The target is a bacterial universal stress protein.

Target sequence: MSFDKILVAIDMSEIHKNVFERALSLAQKNNASLMLLHALSPEEENSPLPIPPNLTEMYPAAGNDLTLEIWRQQWQEFERQGVEVLQSLAQKAIKAGVRVQYEQIPGSPARTICQVAREWQANLIVIGHRGRSGLSEMLLGSVSNYVVHHAPCSVLLVR

Starting binder sequence: MKKIRTSKLSPDERKEAISKFLDISLREGLQLLKEQGGGDLIISKDKDELTVEFTYIPDSDDD

Predicted starting complex, target first:
Amino acid sequence: MSFDKILVAIDMSEIHKNVFERALSLAQKNNASLMLLHALSPEEENSPLPIPPNLTEMYPAAGNDLTLEIWRQQWQEFERQGVEVLQSLAQKAIKAGVRVQYEQIPGSPARTICQVAREWQANLIVIGHRGRSGLSEMLLGSVSNYVVHHAPCSVLLVR
Amino acid sequence: MKKIRTSKLSPDERKEAISKFLDISLREGLQLLKEQGGGDLIISKDKDELTVEFTYIPDSDDD
């Protein structure tokens, strides 16, 4: 079976390095195109909270306009960090001679991964097998479990 | 390697059969990953056939 369109699920955890490297190796061996996908989710590690609880007490006047601006800046930084990772990985793929593109899309990681796989017509999804840090290495993360059940194509689970 | 073929099942039967197959096969596969200290699992979809298998990646020296 040849894979010519490989979707790679990238999050901001340390595990994304292993996921990317395995997908890159497969893309080189199969002369495939890569799509690097970061689903931008509030539940992701290091994401900002919707509104920091202490800022309202510090700036009570004027209906919290300053609080909203601080929150907006924190989200913009979180988005920028994600794009920076995607760009770095894309450059590695280019240097390896692999066609690559990337997307950062707001939304549930599980649904977004499956949706992009359908729209881009991926024939392989590469994703980490754990969704959270923890000791339960024999269980799939909730995102990985959803993707395995709903993906329109083959799925590679990386450790 | 585990395999299931679903072409003769109704849509509801197919969903349940696939879910049970995945639960069992992935549990066994994750146990193999732990015992071998490496490797990947691939879930292959080909029309009415679903396969779960453990694959050893030759470049494991990159640990």
């Amino acid at each position: 079976m040849s894979f010519d369109k490989i979707l790679v699920a990238i999050d901001m955890s340390e595990i994304h390095k292993n996921v990317f490297e395995r997908a890159l190796s497969l893309a080189q061996k199969n002369n495939a195109s890569l799509m690097l996908l970061h689903a931008l989710s509030p539940e992701e590690e290091n994401s900002p909270l919707p509104i920091p609880p202490n800022l309202t007490e510090m700036y009570p006047a004027a209906g919290n306009d300053l609080t909203l601006e601080i929150w907006r800046q924190q989200w913009q930084e979180f988005e920028r960090q994600g794009v920076e990772v995607l760009q770095s990985l894309a450059q590695k793929a280019i240097k390896a001679g692999v066609r690559v593109q990337y997307e950062q899309i707001p939304g549930s990681p599980a649904r977004t991964i499956c949706q992009v796989a359908r729209e881009w017509q991926a024939n392989l999804i590469v994703i980490g097998h754990r969704g959270r840090s923890g000791l339960s290495e024999m269980l799939l993360g909730s995102v990985s479990n959803y993707v395995v059940h709903h993906a329109p194509c083959s799925v590679l689970l990386v450790r | 390697m585990k395999k299931i073929r679903t072409s003769k099942l109704s849509p509801d039967e197919r969903k349940e059969a696939i879910s049970k197959f995945l639960d069992i096969s992935l549990r066994e596969g994750l146990q193999l990953l732990k015992e071998q200290g490496g490797g990947d699992l691939i879930i292959s979809k080909d029309k009415d056939e679903l396969t779960v298998e453990f694959t050893y990646i030759p470049d494991s020296d990159d640990d």

Every structure and outcome here reflects how a computational model sees the interface, and none comes from a laboratory measurement.

## Step 1: D40F+L41K

Binder D40 forms a salt bridge with target R22 and touches L156, while binder L41 lies against target L157 and pairs with its backbone. What does D40F+L41K do?

Prediction: The pair is predicted to be very harmful, so the starting binder remains the parent sequence. No reliable bound arrangement emerges. Losing a salt bridge and placing a charge against a leucine could both contribute.

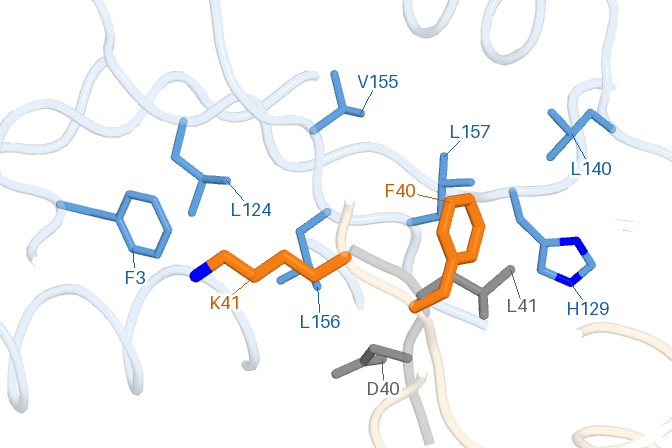
D40F+L41K overlaid on the parent's pose near target F3, L156 and L157, with old side chains gray, new ones orange and target residues blue. Dashes in these pictures mark polar contacts in a single prediction; the text counts only contacts that most of the models share.

## Step 2: L22R+I43V

Binder L22, on the helix, touches target V148 and H149. Binder I43, on the second strand, touches target V148 and L157 and pairs with the V155 backbone. How does L22R+I43V fare?

Prediction: It is expected to hurt badly and is dropped. The binder cannot be placed with confidence, perhaps because both replacements reduce the nonpolar cover over target V148.

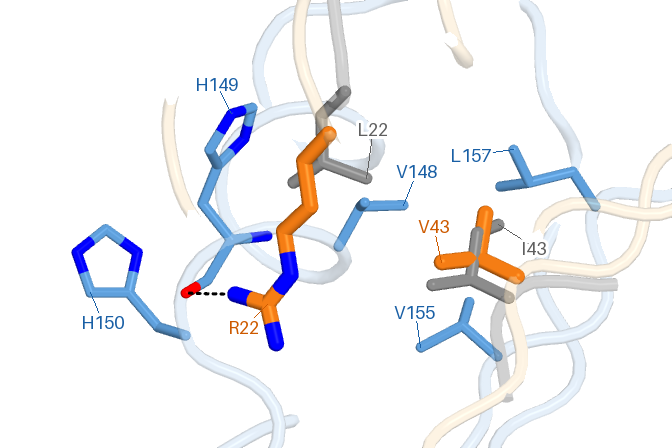
L22R+I43V with target V148, H149, V155 and L157.

## Step 3: Q31W+L41I

Binder Q31 rests on target M138, and binder L41 on target L157. What follows from Q31W+L41I?

Prediction: The change is predicted to be harmless but no improvement, and the parent sequence stays. Both new residues keep the old partners, and the backbone pairing survives. Isoleucine probably serves because it resembles leucine in size and greasiness.

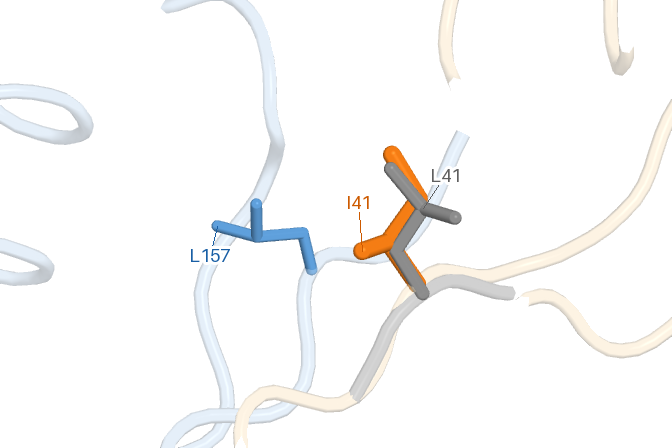
L41I beside target L157.

## Step 4: L33I+I42M

Binder L33 only grazes target R159, and binder I42 touches target F3. How does the complex respond to L33I+I42M?

Prediction: These replacements are predicted to stabilize the complex greatly, and the variant becomes the parent sequence. I33 settles against target R159, while M42 reaches target F3, L124 and L156. Long, flexible methionine plausibly fills this hydrophobic patch better, though either replacement could supply the gain.

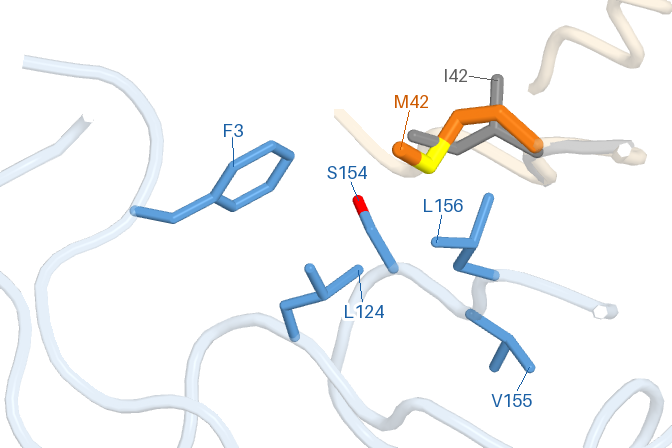
I42M with target F3, L124 and L156.

## Step 5: M42V+I43E

Binder M42 spans target F3, L124 and L156, and its neighbor I43 sits against target V148 and L157. What is the effect of M42V+I43E?

Prediction: The pair is predicted to destabilize the complex severely and is discarded. With no dependable pose, the cause is uncertain, but valine has less reach and glutamate would bring charge to a nonpolar surface.

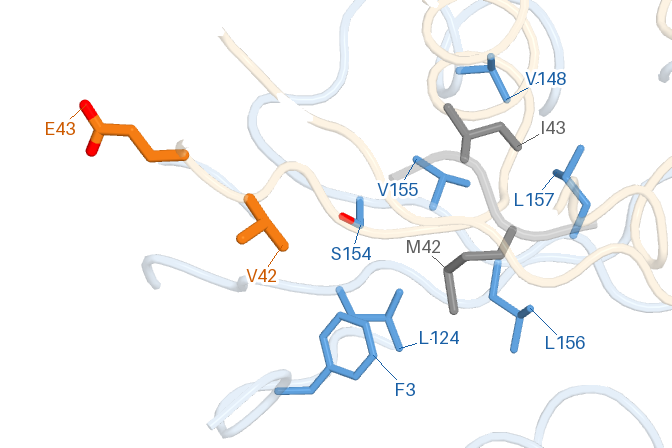
M42V+I43E overlaid on the parent's pose, with target F3, L124, V148 and L157.

## Step 6: S19M+L41Y

Binder S19 lies at the fringe of target H149, and binder L41 leans on target L157. Does S19M+L41Y help or hurt?

Prediction: It is expected to hurt a great deal, leaving the parent sequence in place. Yet M19 meets target H149, Y41 keeps the leucine's contacts, and binder D40 gains a hydrogen bond to the target R159 backbone. These contacts do not explain the loss.

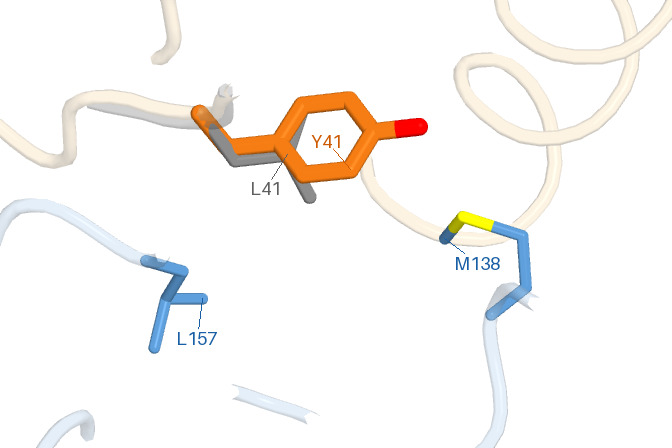
L41Y with target M138 and L157.

## Step 7: G39A+L41Y

Binder G39, in a loop, skims target L157 and R159, while binder L41 pairs with target L157. What happens with G39A+L41Y?

Prediction: This combination is predicted to be very harmful and is set aside. No convincing bound pose forms. Tyrosine at position 41 now features in two large losses, suggesting that its ring fits poorly, although it is not tested alone.

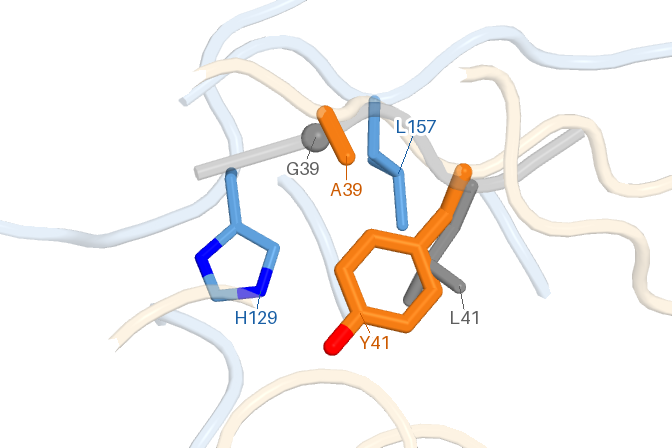
G39A+L41Y with target H129 and L157.

## Step 8: L30A+G39I

Binder L30 nestles among target H129, M138, L139 and L140, whereas binder G39 hardly meets the target. Where does L30A+G39I lead?

Prediction: It is predicted to destabilize the complex sharply and is not kept. A30 retains only target L139, and binder Q31 loses target M138. New contacts appear, including a hydrogen bond from the I39 backbone to target H129, but apparently cannot offset losing leucine's bulk, glycine's flexibility, or both.

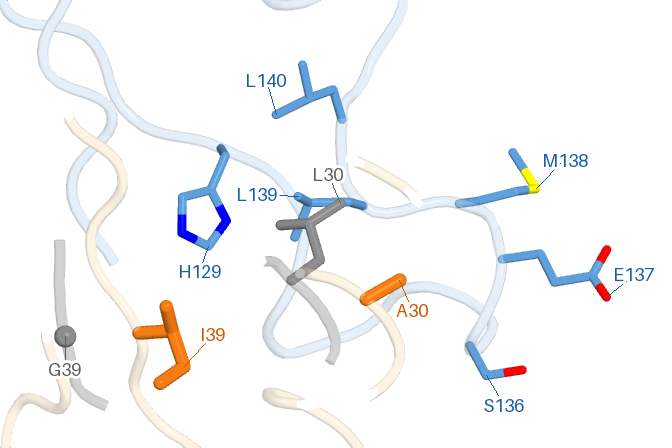
L30A+G39I with target H129, M138, L139 and L140.

## Step 9: K45I+I57P

Binder K45 hydrogen-bonds to the backbone of target V148 and A151, touches C153, and binds S154 through its own backbone. Binder I57 touches target R22. How does K45I+I57P compare?

Prediction: The pair is predicted to be harmful, so the parent sequence stands. I45 keeps only the target C153 and S154 contacts, and P57 has no lasting contact. Proline, lacking a backbone NH, may disturb the binder's third strand.

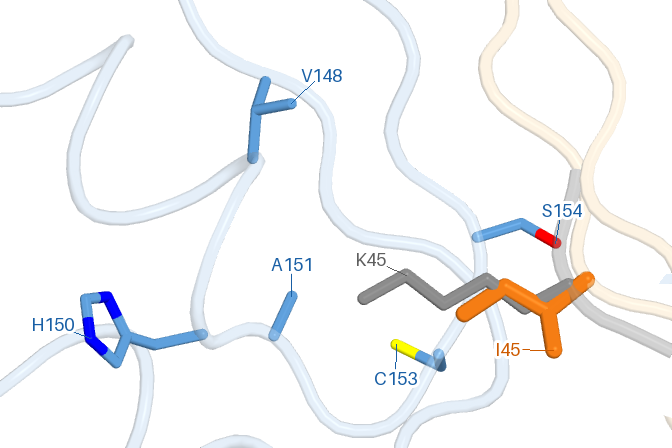
K45I with target V148, A151, C153 and S154.

## Step 10: L22Y+K34M

Binder L22 covers target V148 and H149, and binder K34 lies along target M138. What does L22Y+K34M bring?

Prediction: These replacements are expected to hurt, and neither is retained. Y22 keeps the same partners, and M34 touches target S136 as well as M138. The contacts offer no clear cause, though tyrosine may be too bulky here.

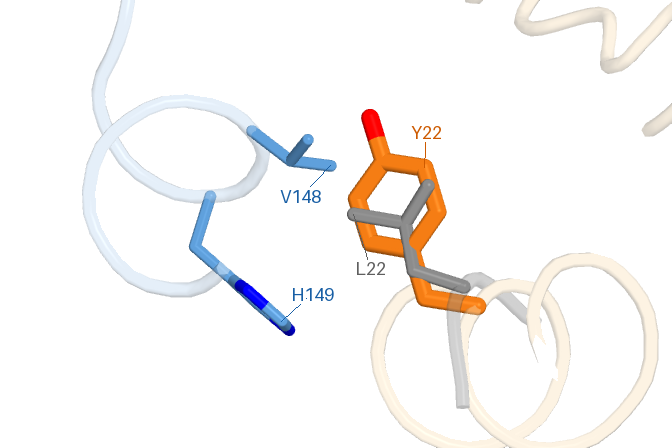
L22Y with target V148 and H149.

## Step 11: I33M+D40S

Binder I33 touches target R159, while binder D40 makes its salt bridge with target R22 and contacts L156. What comes of I33M+D40S?

Prediction: The change is predicted to destabilize the complex and is dropped. M33 reaches target V158 and R159, while S40 keeps only target L156. The missing salt bridge may matter in this parent sequence, but the methionine could also be responsible.

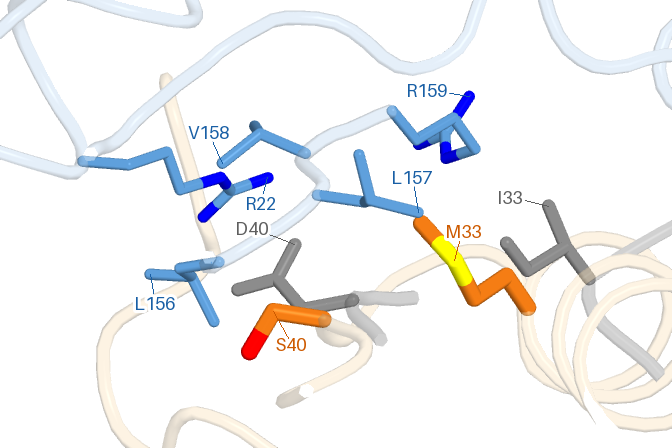
I33M+D40S with target R22, L156, V158 and R159.

## Step 12: L26F+M42R

Binder L26 makes only glancing contact with target L140, V148 and L157. Binder M42 occupies the patch of target F3, L124 and L156. How does L26F+M42R turn out?

Prediction: It is predicted to be highly harmful, and the parent sequence is unchanged. The binder finds no trustworthy placement. Arginine's charge probably suits the hydrophobic patch poorly, and phenylalanine may add crowding.

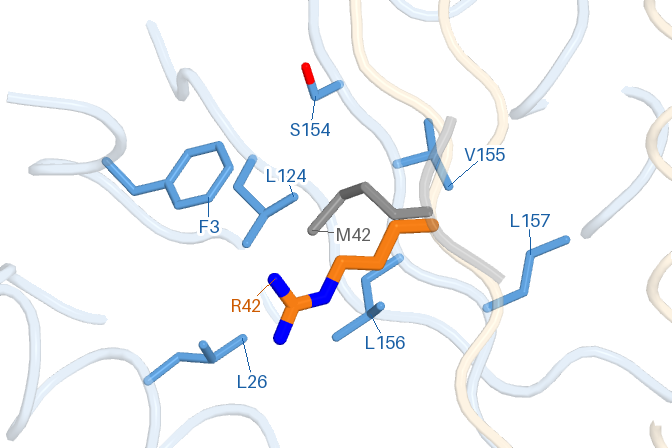
M42R overlaid on the parent's pose, with target F3, L124 and L156.

## Step 13: D40S+M42L

Binder D40 pairs its charge with target R22, and binder M42 contacts target F3, L124 and L156. What does D40S+M42L do to this parent sequence?

Prediction: The pair is expected to hurt and is not adopted. S40 loses the salt bridge, and L42 holds target F3 and L156 but falls short of L124. This parent may have too little support elsewhere to absorb those losses.

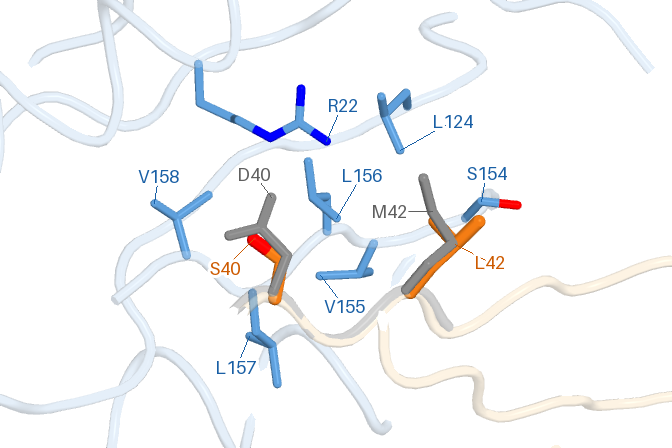
D40S+M42L with target R22, L124 and L156.

## Step 14: G39W+I57Q

Binder G39 sits at the edge of target L157 and R159, and binder I57 rests against target R22. What is the outlook for G39W+I57Q?

Prediction: It is predicted to destabilize the complex strongly and is discarded. Q57 still meets target R22, and W39 merely brushes target R159, so the contacts explain little. The binder's loop may need a backbone shape that glycine adopts most easily.

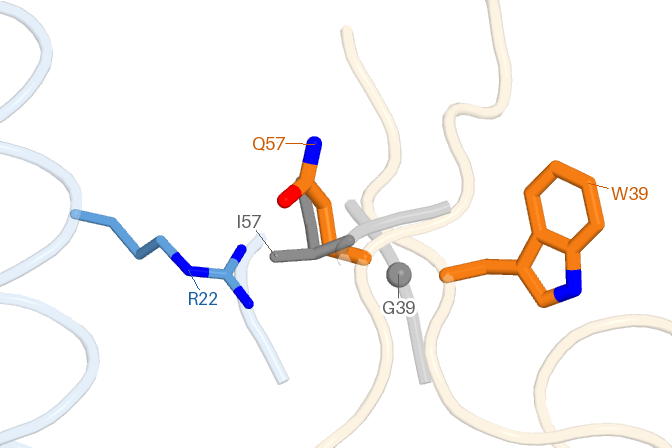
G39W+I57Q with target R22.

## Step 15: L41Y+K45L

Binder L41 lies on target L157, and binder K45 engages target V148, A151, C153 and S154. How does L41Y+K45L perform?

Prediction: Together they are predicted to be very harmful, and neither carries forward. Y41 keeps target L157, while L45 keeps target C153 and S154 but lacks lysine's side-chain hydrogen bonds. Suspicion falls on the tyrosine, which fares badly alongside three different replacements.

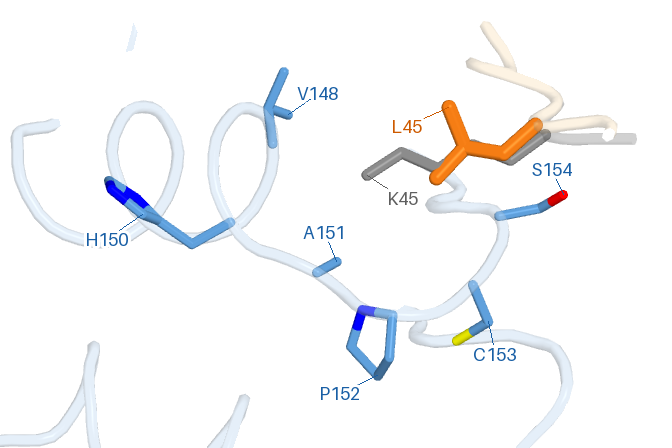
K45L with target V148, A151, C153 and S154.

## Step 16: R5N+K45I

Binder R5 has no persistent target contact, and the binder K45 side chain bonds to the backbone of target V148 and A151. What results from R5N+K45I?

Prediction: The pair is predicted to be helpful and enters the parent sequence. N5 makes no lasting contact, and I45 keeps target C153 and S154 while giving up lysine's side-chain bonds. Elsewhere, binder D23 gains a hydrogen bond to target H149, binder K47 gains one to the target P152 backbone, and binder L26 meets target L140.

Isoleucine favors strands and may seat the binder better, though R5N could contribute. The result also points toward I57P as the liability in step 9.

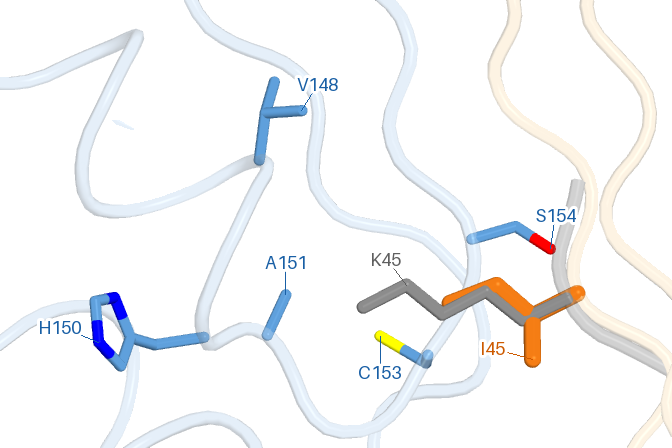
K45I with target A151, C153 and S154.

## Step 17: D23R+M42V

Binder D23 hydrogen-bonds to target H149, and binder M42 stretches across target F3, L124 and L156. What does D23R+M42V change?

Prediction: It is expected to hurt severely, so the parent sequence holds. R23 has no stable partner, and V42 scarcely reaches target V155 and L156. Vacating the hydrophobic patch is a likely cause, consistent with step 5, and the lost hydrogen bond may add to it.

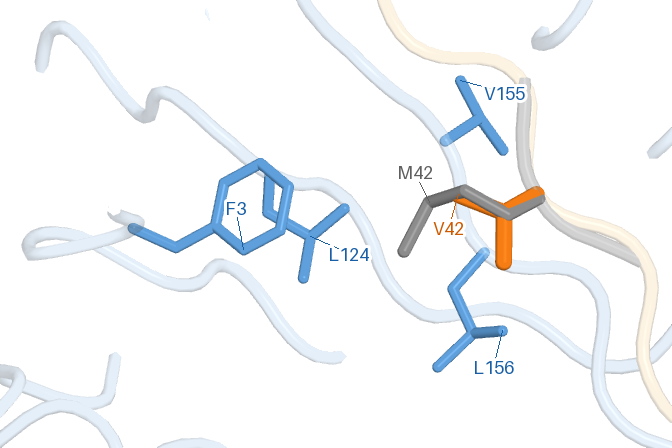
M42V with target F3, L124, V155 and L156.

## Step 18: D40S+M42L

Binder D40 now touches target V158 besides forming the salt bridge with R22, and binder M42 still covers target F3, L124 and L156. How does D40S+M42L fare with R5N+K45I present?

Prediction: Here it is predicted to be harmless, though without benefit, and the parent sequence is kept. S40 hydrogen-bonds to target R22, and L42 touches only target L156. That hydrogen bond, or the contacts gained in step 16, may cushion a change that is unfavorable in step 13.

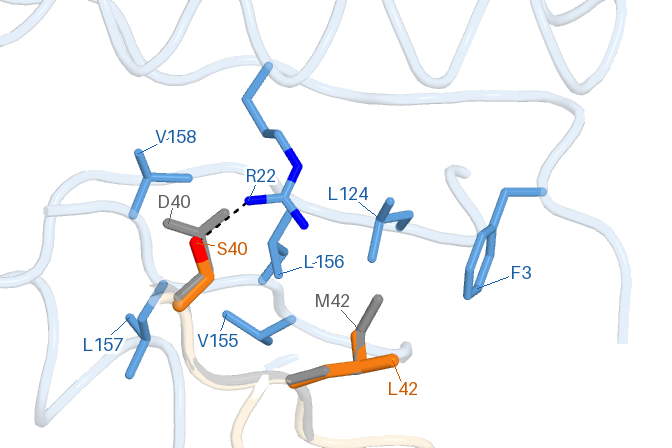
D40S+M42L with target F3, R22, L124 and L156.

## What the predictions favor

The best design overall carries R5N+L33I+I42M+K45I. It is predicted to form a far better complex than the starting binder, with a confidently modelled interface.

Final binder sequence: MKKINTSKLSPDERKEAISKFLDISLREGLQLIKEQGGGDLMISIDKDELTVEFTYIPDSDDD

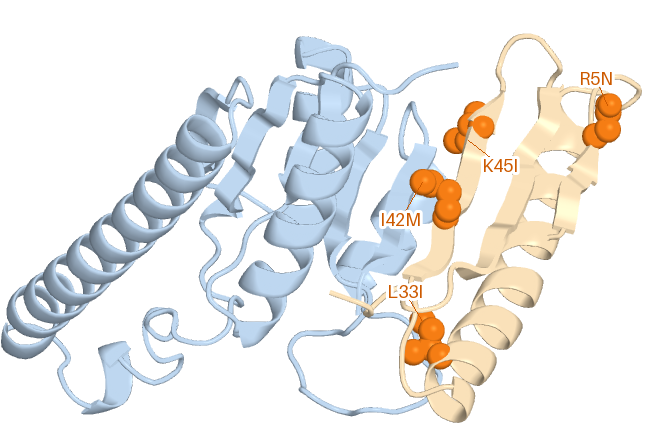
The whole final complex, with the target pale blue, the binder pale orange and side chains that differ from the start as orange spheres.

The predictions favor a binder strand that pairs, through positions 41 and 43, with the backbone of target L157 and V155. Leucine or isoleucine suits binder position 41, isoleucine suits 43, and methionine at 42 reaches furthest across target F3, L124 and L156. Binder I45 serves beside target C153. Aspartate at binder position 40 complements target R22, although serine is tolerated in one background.

On the binder's helix, the favored side chains are aliphatic: L22 against target V148 and H149, L30 against target H129 and the M138 to L140 loop, and I33 against target R159.

Designs fare poorly with charge at binder positions 22 or 41 to 43, tyrosine at 22 or 41, small residues at 30 or 42, proline at 57, or any tested replacement of G39. Because every replacement arrives with a partner, these preferences are inferences from paired changes.